A leucine on a β-strand lay at the centre of the site, offering a binder both a hydrophobic side chain and an accessible stretch of backbone. It belonged to the target, the molybdopterin synthase sulfur carrier subunit from Neoptera, and was flanked by a neighbouring strand, the N-terminal loop and a helix rich in polar and charged residues. The binder was a 119-residue nanobody. All structures and binding effects described here were computed, and none was measured.

The target sequence was: MADISAVEIQVLFFAKARELCGKKESQLLIPSATSYDNLLDEIVQKFSLEPIRDNLILAINEEYATSESEVHLKEGDQVAVIPPLSGG

The starting nanobody was: QVQLVESGGGLVQAGGSLRLSCAASGITLINYYVGWYRQAPGKERELVAGIFVFRGPTYYADSVKGRFTISRDNAKNTVYLQMNSLKPEDTAVYYCAATDTTDVSNRYWGQGTQVTVSS

Backbone model:
């Protein structure tokens, strides 16, 4: 019986997000079905990104969720943490 | 040393309730995902409920939805499983496990507590 309640994803950090958390990437265990806002909040808190929280955009497997209520994640999915282009 | 200790198991009649506790020492559960798993004789261990302790998102297996509730008490470093409307099919050894959400190789298991539901 497969455990699909939580999946391990790869979180990729760019620009200011990478600078603040000090990492290019990390793994993260997350519910396989969650909201976009919950996913963002978990990432912000786990990686100390509160200073730029309102400016972050997530791309899941290189695609944005534009007006999301539910996000479905699989083991090994990639979530990019992208601050807007502001020069730093 | 990290230790998870389950308690609250026992024998109960069908339709009854039990509350399991998973108390942790050596780690602070707020930083962890805690799951309750069960294993009946001859079956694989299955996740029945889980909680991301910091924010509280929960998951329930379909077989227990509406009957089981996972919760936490961060001051006591403890996670609970309230099991209502118990059925003989719920008979199993119940284990808690704590997993670091940023390093899943860092997972700790308790020794388990027996739950037996008689008809």

Residues were numbered sequentially along each chain, without an antibody numbering scheme. In the starting model, the binder's Phe52, in CDR2, rested on the target's Ala6, Ile30, Pro31 and that central leucine, Leu29. Each design was made from, and compared with, the best one so far, called the reference. All swaps were in the binder.

The first design carried R55E, in CDR2, where the arginine had lain against Glu42 of the target's helix. Computed binding was essentially unchanged, and the starting design remained the reference. The glutamate touched the target's Asn38 and Glu42, so the added contact may have offset the repulsion between neighbouring acids.

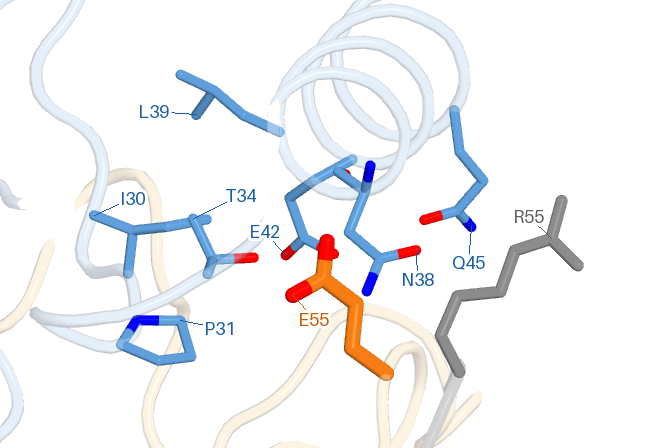
R55E near the target's Asn38, Glu42 and Gln45, with the old side chain in gray, the new one in orange and target residues in blue. Throughout, dashed lines are the polar contacts of just the one model drawn; the text follows the consensus of the predictions, so the two can differ.

R55N/T101W altered the same arginine along with Thr101 of CDR3, which had paired backbone to backbone with the target's Leu29 and leaned on that residue. The result was a large predicted loss. The nanobody could not be placed reliably on the target, and this design alone could not show which swap was responsible.

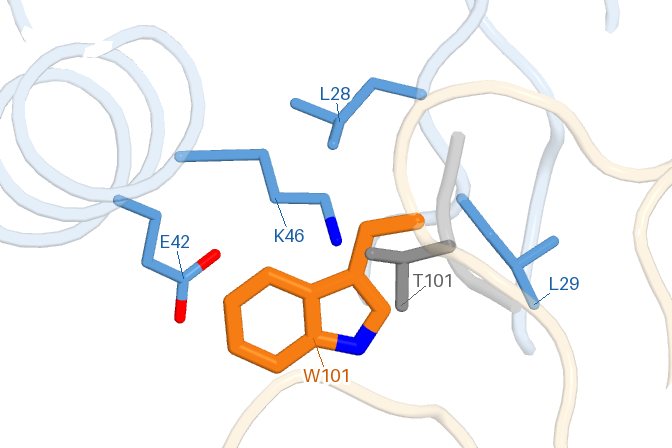
T101W with the target's Leu28, Leu29, Glu42 and Lys46.

T101W was then made by itself, again replacing the threonine beside the target's Leu29. Computed binding went down sharply, and the binding mode was again uncertain, so the tryptophan was sufficient for a loss of this size. Backbone pairing requires a close approach, which a bulky indole probably obstructed.

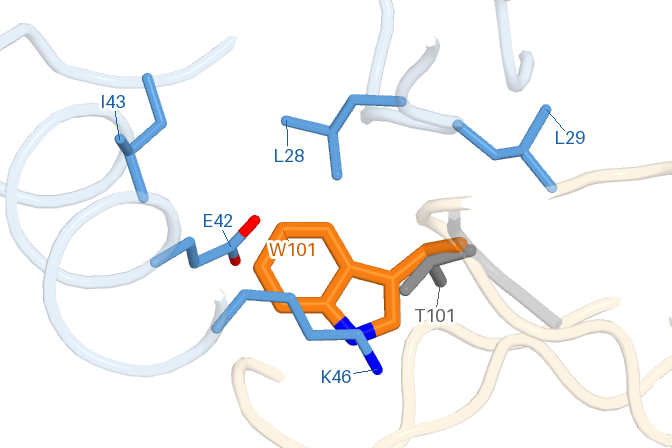
T101W among the target's Leu28, Leu29, Glu42, Ile43 and Lys46.

In F54S/T102E, the outgoing residues were Phe54 of CDR2, which had touched the target's Gln45, and Thr102 of CDR3, which had touched its Phe47. A large predicted loss followed, with no dependable model of the complex. Removing a ring from the helix surface and putting a charge beside a phenylalanine were both plausible causes.

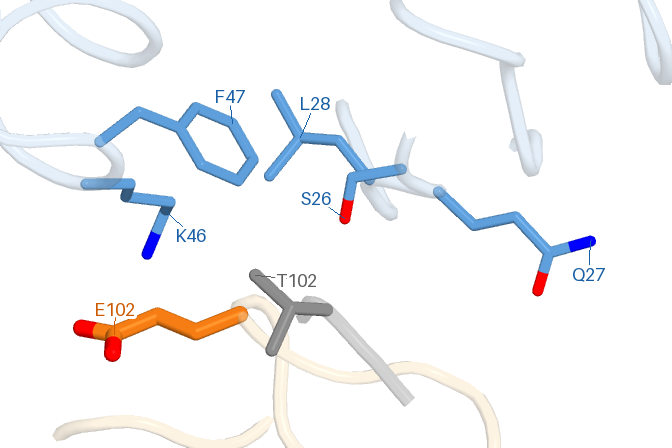
T102E with the target's Gln27, Leu28, Lys46 and Phe47.

F54Y/R55Q changed the adjacent CDR2 residues that had met the target's Gln45 and Glu42, respectively. Computed binding went up by a large margin, and this design became the reference. The binder's Tyr54 lay across the target's Asp41, Glu42 and Gln45 and hydrogen bonded to Asp41. Its neighbour Gln55 also bonded to Asp41, while resting on the target's Asn38 and bonding to its backbone. Neutral hydrogen-bond donors seemed to suit this acidic helix, although neither swap was tested alone.

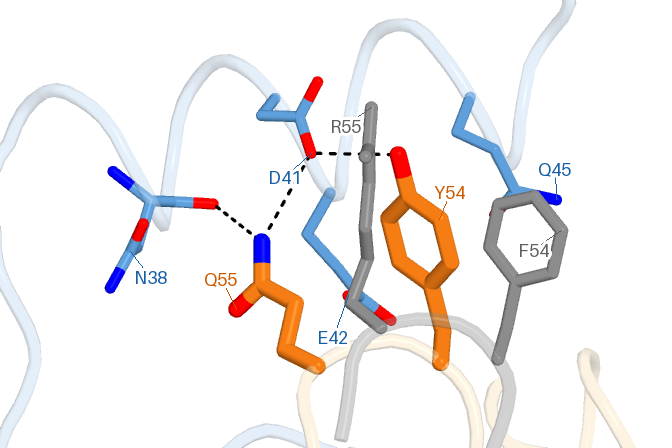
F54Y/R55Q with the target's Asn38, Asp41, Glu42 and Gln45.

V104P replaced a CDR3 valine that had contacted Glu8 and Leu29 on the target's strands. It gave a clear predicted gain and was carried into the reference. The proline kept the contact with Glu8 and exchanged Leu29 for Gln27, while the binder's Gln55 picked up the target's Glu42. Proline restricts the backbone and may have helped hold CDR3 in a suitable shape.

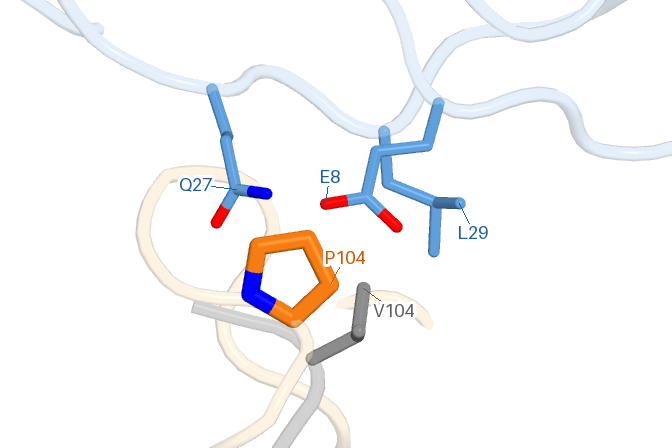
V104P with the target's Glu8, Gln27 and Leu29.

In CDR1, N31D replaced an asparagine that had hydrogen bonded to the target's Gln45. Computed binding held about level, and the swap was not kept. The aspartate only grazed the target's Gln45 and Lys46. Either the original bond contributed little, or a weak attraction to the lysine made up for it.

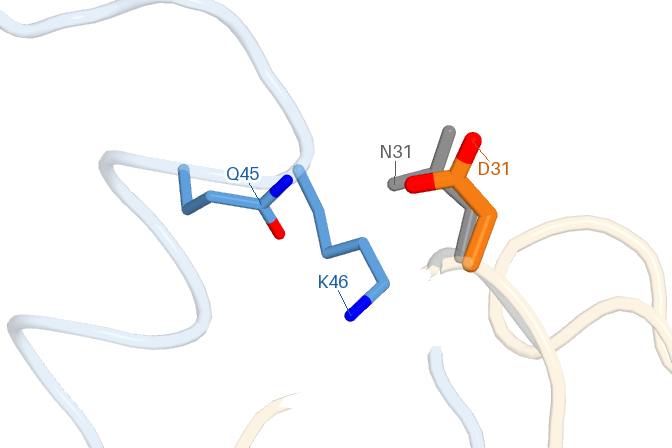
N31D with the target's Gln45 and Lys46.

Y33R exchanged the CDR1 tyrosine that had rested on the target's Leu29. The predicted loss was large, and no trustworthy placement of the binder emerged. A flexible, charged side chain was presumably a poor substitute for a flat ring over a hydrophobic residue.

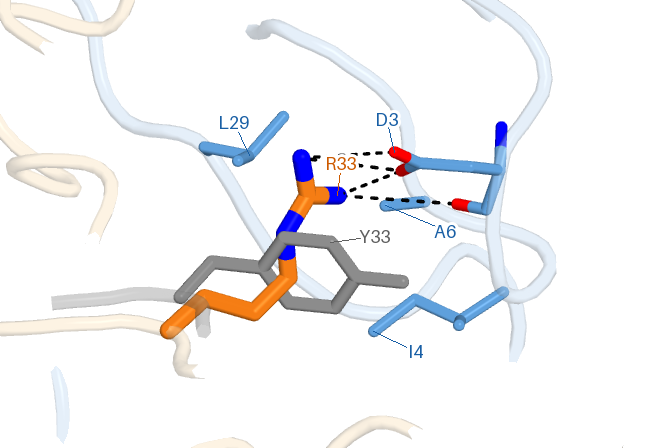
Y33R with the target's Asp3, Ile4, Ala6 and Leu29.

Y33F/Y59P altered that tyrosine and another in CDR2, which in the reference touched Ile4 of the target's N-terminal loop. Computed binding went down steeply. The binder's Phe33 still met the target's Leu29, whereas Pro59 had no lasting contact. Proline was the likelier culprit, since it could also distort the strand leaving CDR2, but a cost from losing the hydroxyl at position 33 could not be excluded.

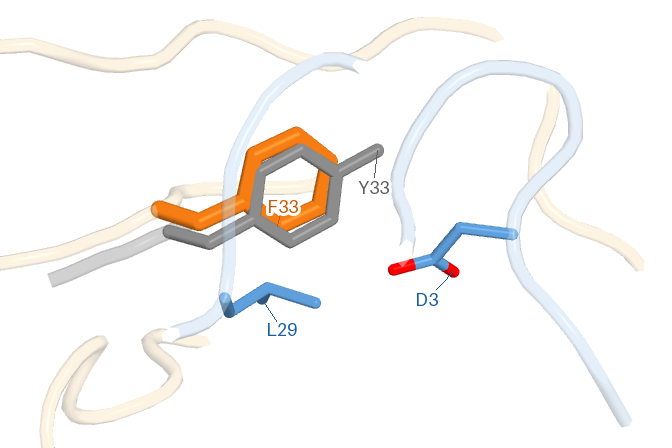
Y33F with the target's Asp3 and Leu29.

I30R/Y59L replaced the binder's Ile30, in CDR1, which had only brushed the target's Gln45 and Lys46, together with the tyrosine on the target's Ile4. Computed binding went up plainly, and both swaps entered the reference. The binder's Leu59 covered the target's Ile4 and Ser5, and Thr101 acquired a hydrogen bond to the target's Lys46. Arg30 found no stable partner. The contacts pointed to a good hydrophobic fit for the leucine, though an indirect effect of the arginine remained possible.

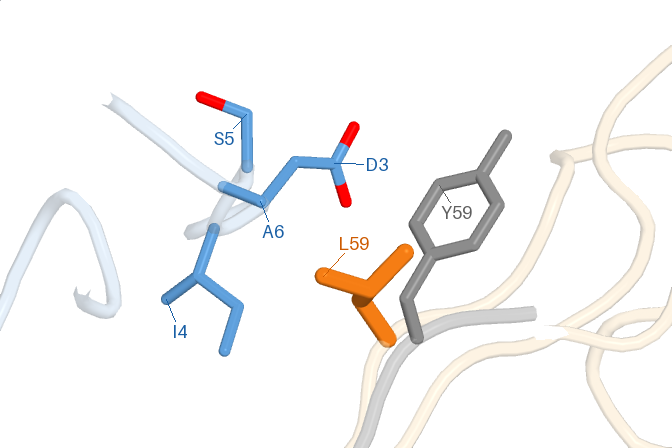
Y59L with the target's Asp3, Ile4, Ser5 and Ala6.

Y54I/T101R replaced the tyrosine bonded to the target's Asp41 and the threonine engaging its Leu29 and Lys46. This brought a large predicted loss and left the structure of the complex unresolved. Isoleucine could not supply the tyrosine's hydrogen bond, and arginine would have put a long cation near the lysine, so either might have been responsible.

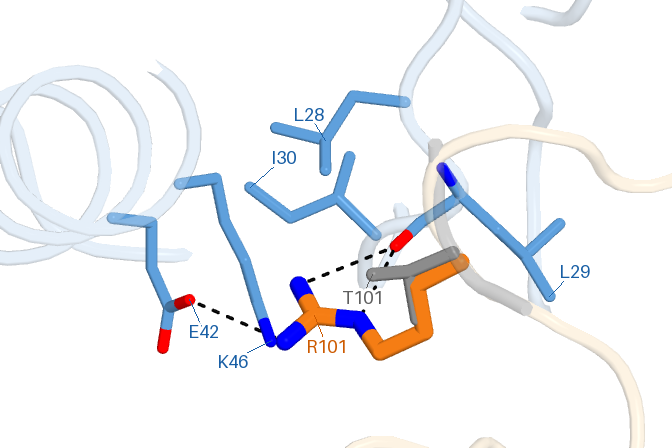
T101R with the target's Leu28, Leu29, Glu42 and Lys46.

Q55S shortened the glutamine that had bridged the target's Asn38 and Asp41 and touched Glu42. Computed binding went down heavily. The serine bonded to Glu42 instead, and the binder's Asn31 gained a backbone hydrogen bond with the target's Lys46, but Tyr54 lost its bond to Asp41. Serine appeared too short to reach the glutamine's bonding partners, and the neighbouring tyrosine seemed to depend on that anchorage.

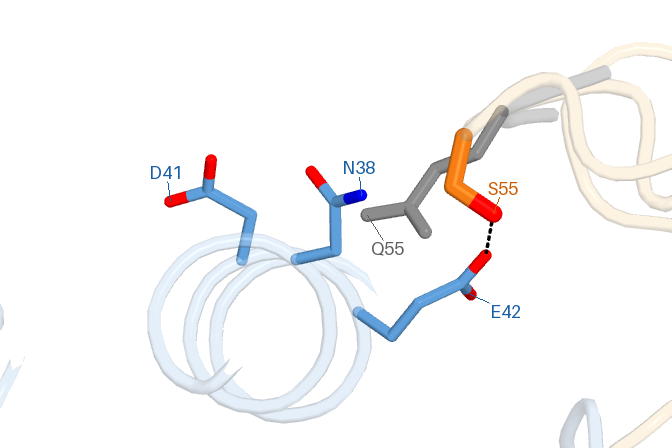
Q55S with the target's Asn38, Asp41 and Glu42.

Q55Y put an aromatic ring in place of the same bridging glutamine. Here the predicted loss was also large. The ring touched the target's Pro31, Asn38 and Glu42 without hydrogen bonding, and the binder's Tyr54 came away from both Asp41 and Glu42. The bond between the binder's Asn31 and the target's Lys46 appeared again, but such additions evidently did not replace the polar network on the helix.

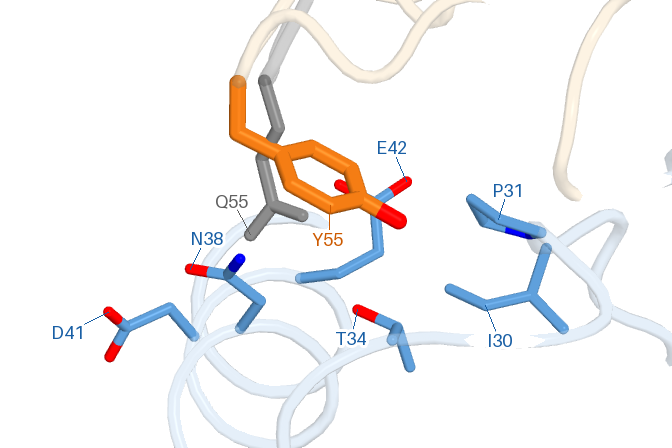
Q55Y with the target's Pro31, Asn38, Asp41 and Glu42.

L59H replaced the leucine lying over the target's Ile4 and Ser5. A moderate predicted loss resulted. The histidine retained Ile4 but not Ser5, and its more polar ring was probably a poorer match for the isoleucine.

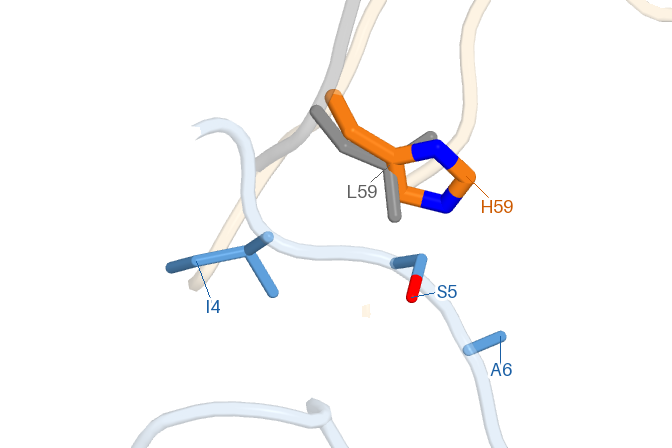
L59H with the target's Ile4, Ser5 and Ala6.

Q55Y/L59Y placed tyrosines at both the glutamine on the target's helix and the leucine on its N-terminal loop. Computed binding went far down. The binder's Tyr59 spread over the target's Asp3, Ile4 and Ser5, and new hydrogen bonds involving backbone atoms linked the binder's Thr58, Tyr60 and Asn31 to the target's Ile4, Asp3 and Lys46, respectively. However, Tyr55 touched only the target's Pro31 and Glu42, Tyr54 left Asp41, and Asn31 lost its bond to Gln45. Because Q55Y alone had caused a large loss, the likeliest reading was that added contacts at the loop could not compensate for those lost at the helix.

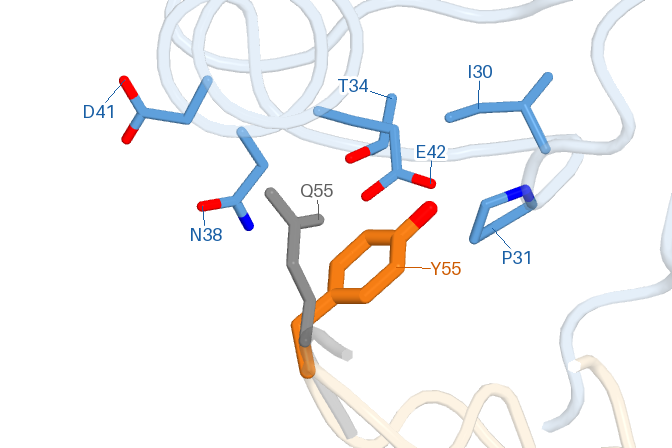
Q55Y with the target's Pro31, Asn38, Asp41 and Glu42.

Y33D/T101W replaced two residues that had shared the target's Leu29, the tyrosine also touching Ala6 and the threonine bonding to Lys46. The outcome was a large predicted loss, without a credible binding mode. Tryptophan had done as much by itself in the starting design, so the cost of an acid beside the leucine could not be judged separately.

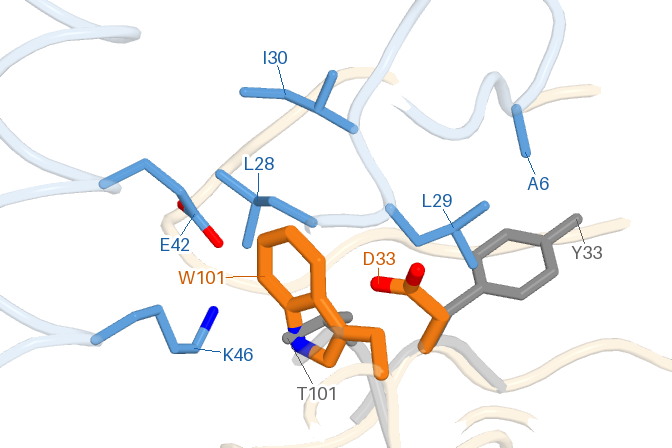
Y33D/T101W laid onto the earlier design's pose, with the target's Ala6, Leu29, Glu42 and Lys46.

Q55N/P57L changed the glutamine bonded to the target's Asn38 and Asp41, along with the CDR2 proline that had sat on the target's Pro31. Computed binding went down greatly. The asparagine bonded only to the target's Glu42, and the leucine merely skimmed its Pro31, Thr34 and Asn38. The binder's Tyr54 lost Asp41, and Asn31 lost its bond to Gln45. The resemblance to Q55S suggested that even a slightly shorter amide lacked the necessary reach, although removing the proline may also have loosened the loop.

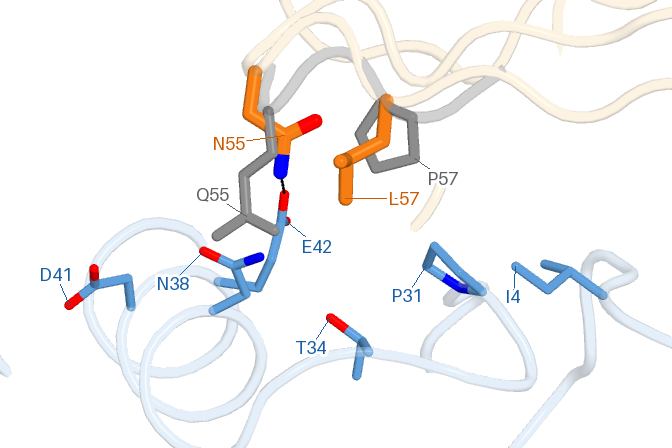
Q55N/P57L with the target's Pro31, Thr34, Asn38, Asp41 and Glu42.

The best design overall was therefore the one completed by I30R/Y59L. It carried I30R/F54Y/R55Q/Y59L/V104P, had a confidently modelled interface and showed a large predicted gain over the starting nanobody.

Its sequence was: QVQLVESGGGLVQAGGSLRLSCAASGITLRNYYVGWYRQAPGKERELVAGIFVYQGPTLYADSVKGRFTISRDNAKNTVYLQMNSLKPEDTAVYYCAATDTTDPSNRYWGQGTQVTVSS

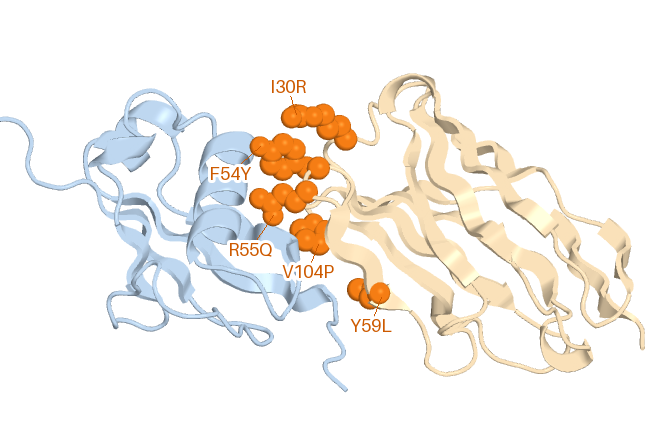
The whole final complex, with the target in pale blue, the binder in pale orange and side chains that differ from the start as orange spheres.

Taken together, the predictions favored a binder that held the target's Leu29 strand and its acidic helix at once. At the strand, they favored aromatic cover from Tyr33 and from Phe52, which was never varied, along with a small Thr101 paired to the backbone and Pro104 against the target's Glu8 and Gln27. At the helix, they favored Tyr54 and Gln55 as neutral donors to the target's Asp41, with the glutamine long enough to reach the backbone of Asn38. At the N-terminal loop, they preferred leucine to histidine at binder position 59, while positions 30 and 31 appeared peripheral. They argued against arginine at binder position 33, tryptophan at 101, and shorter or aromatic replacements for Gln55, even when these brought new contacts elsewhere.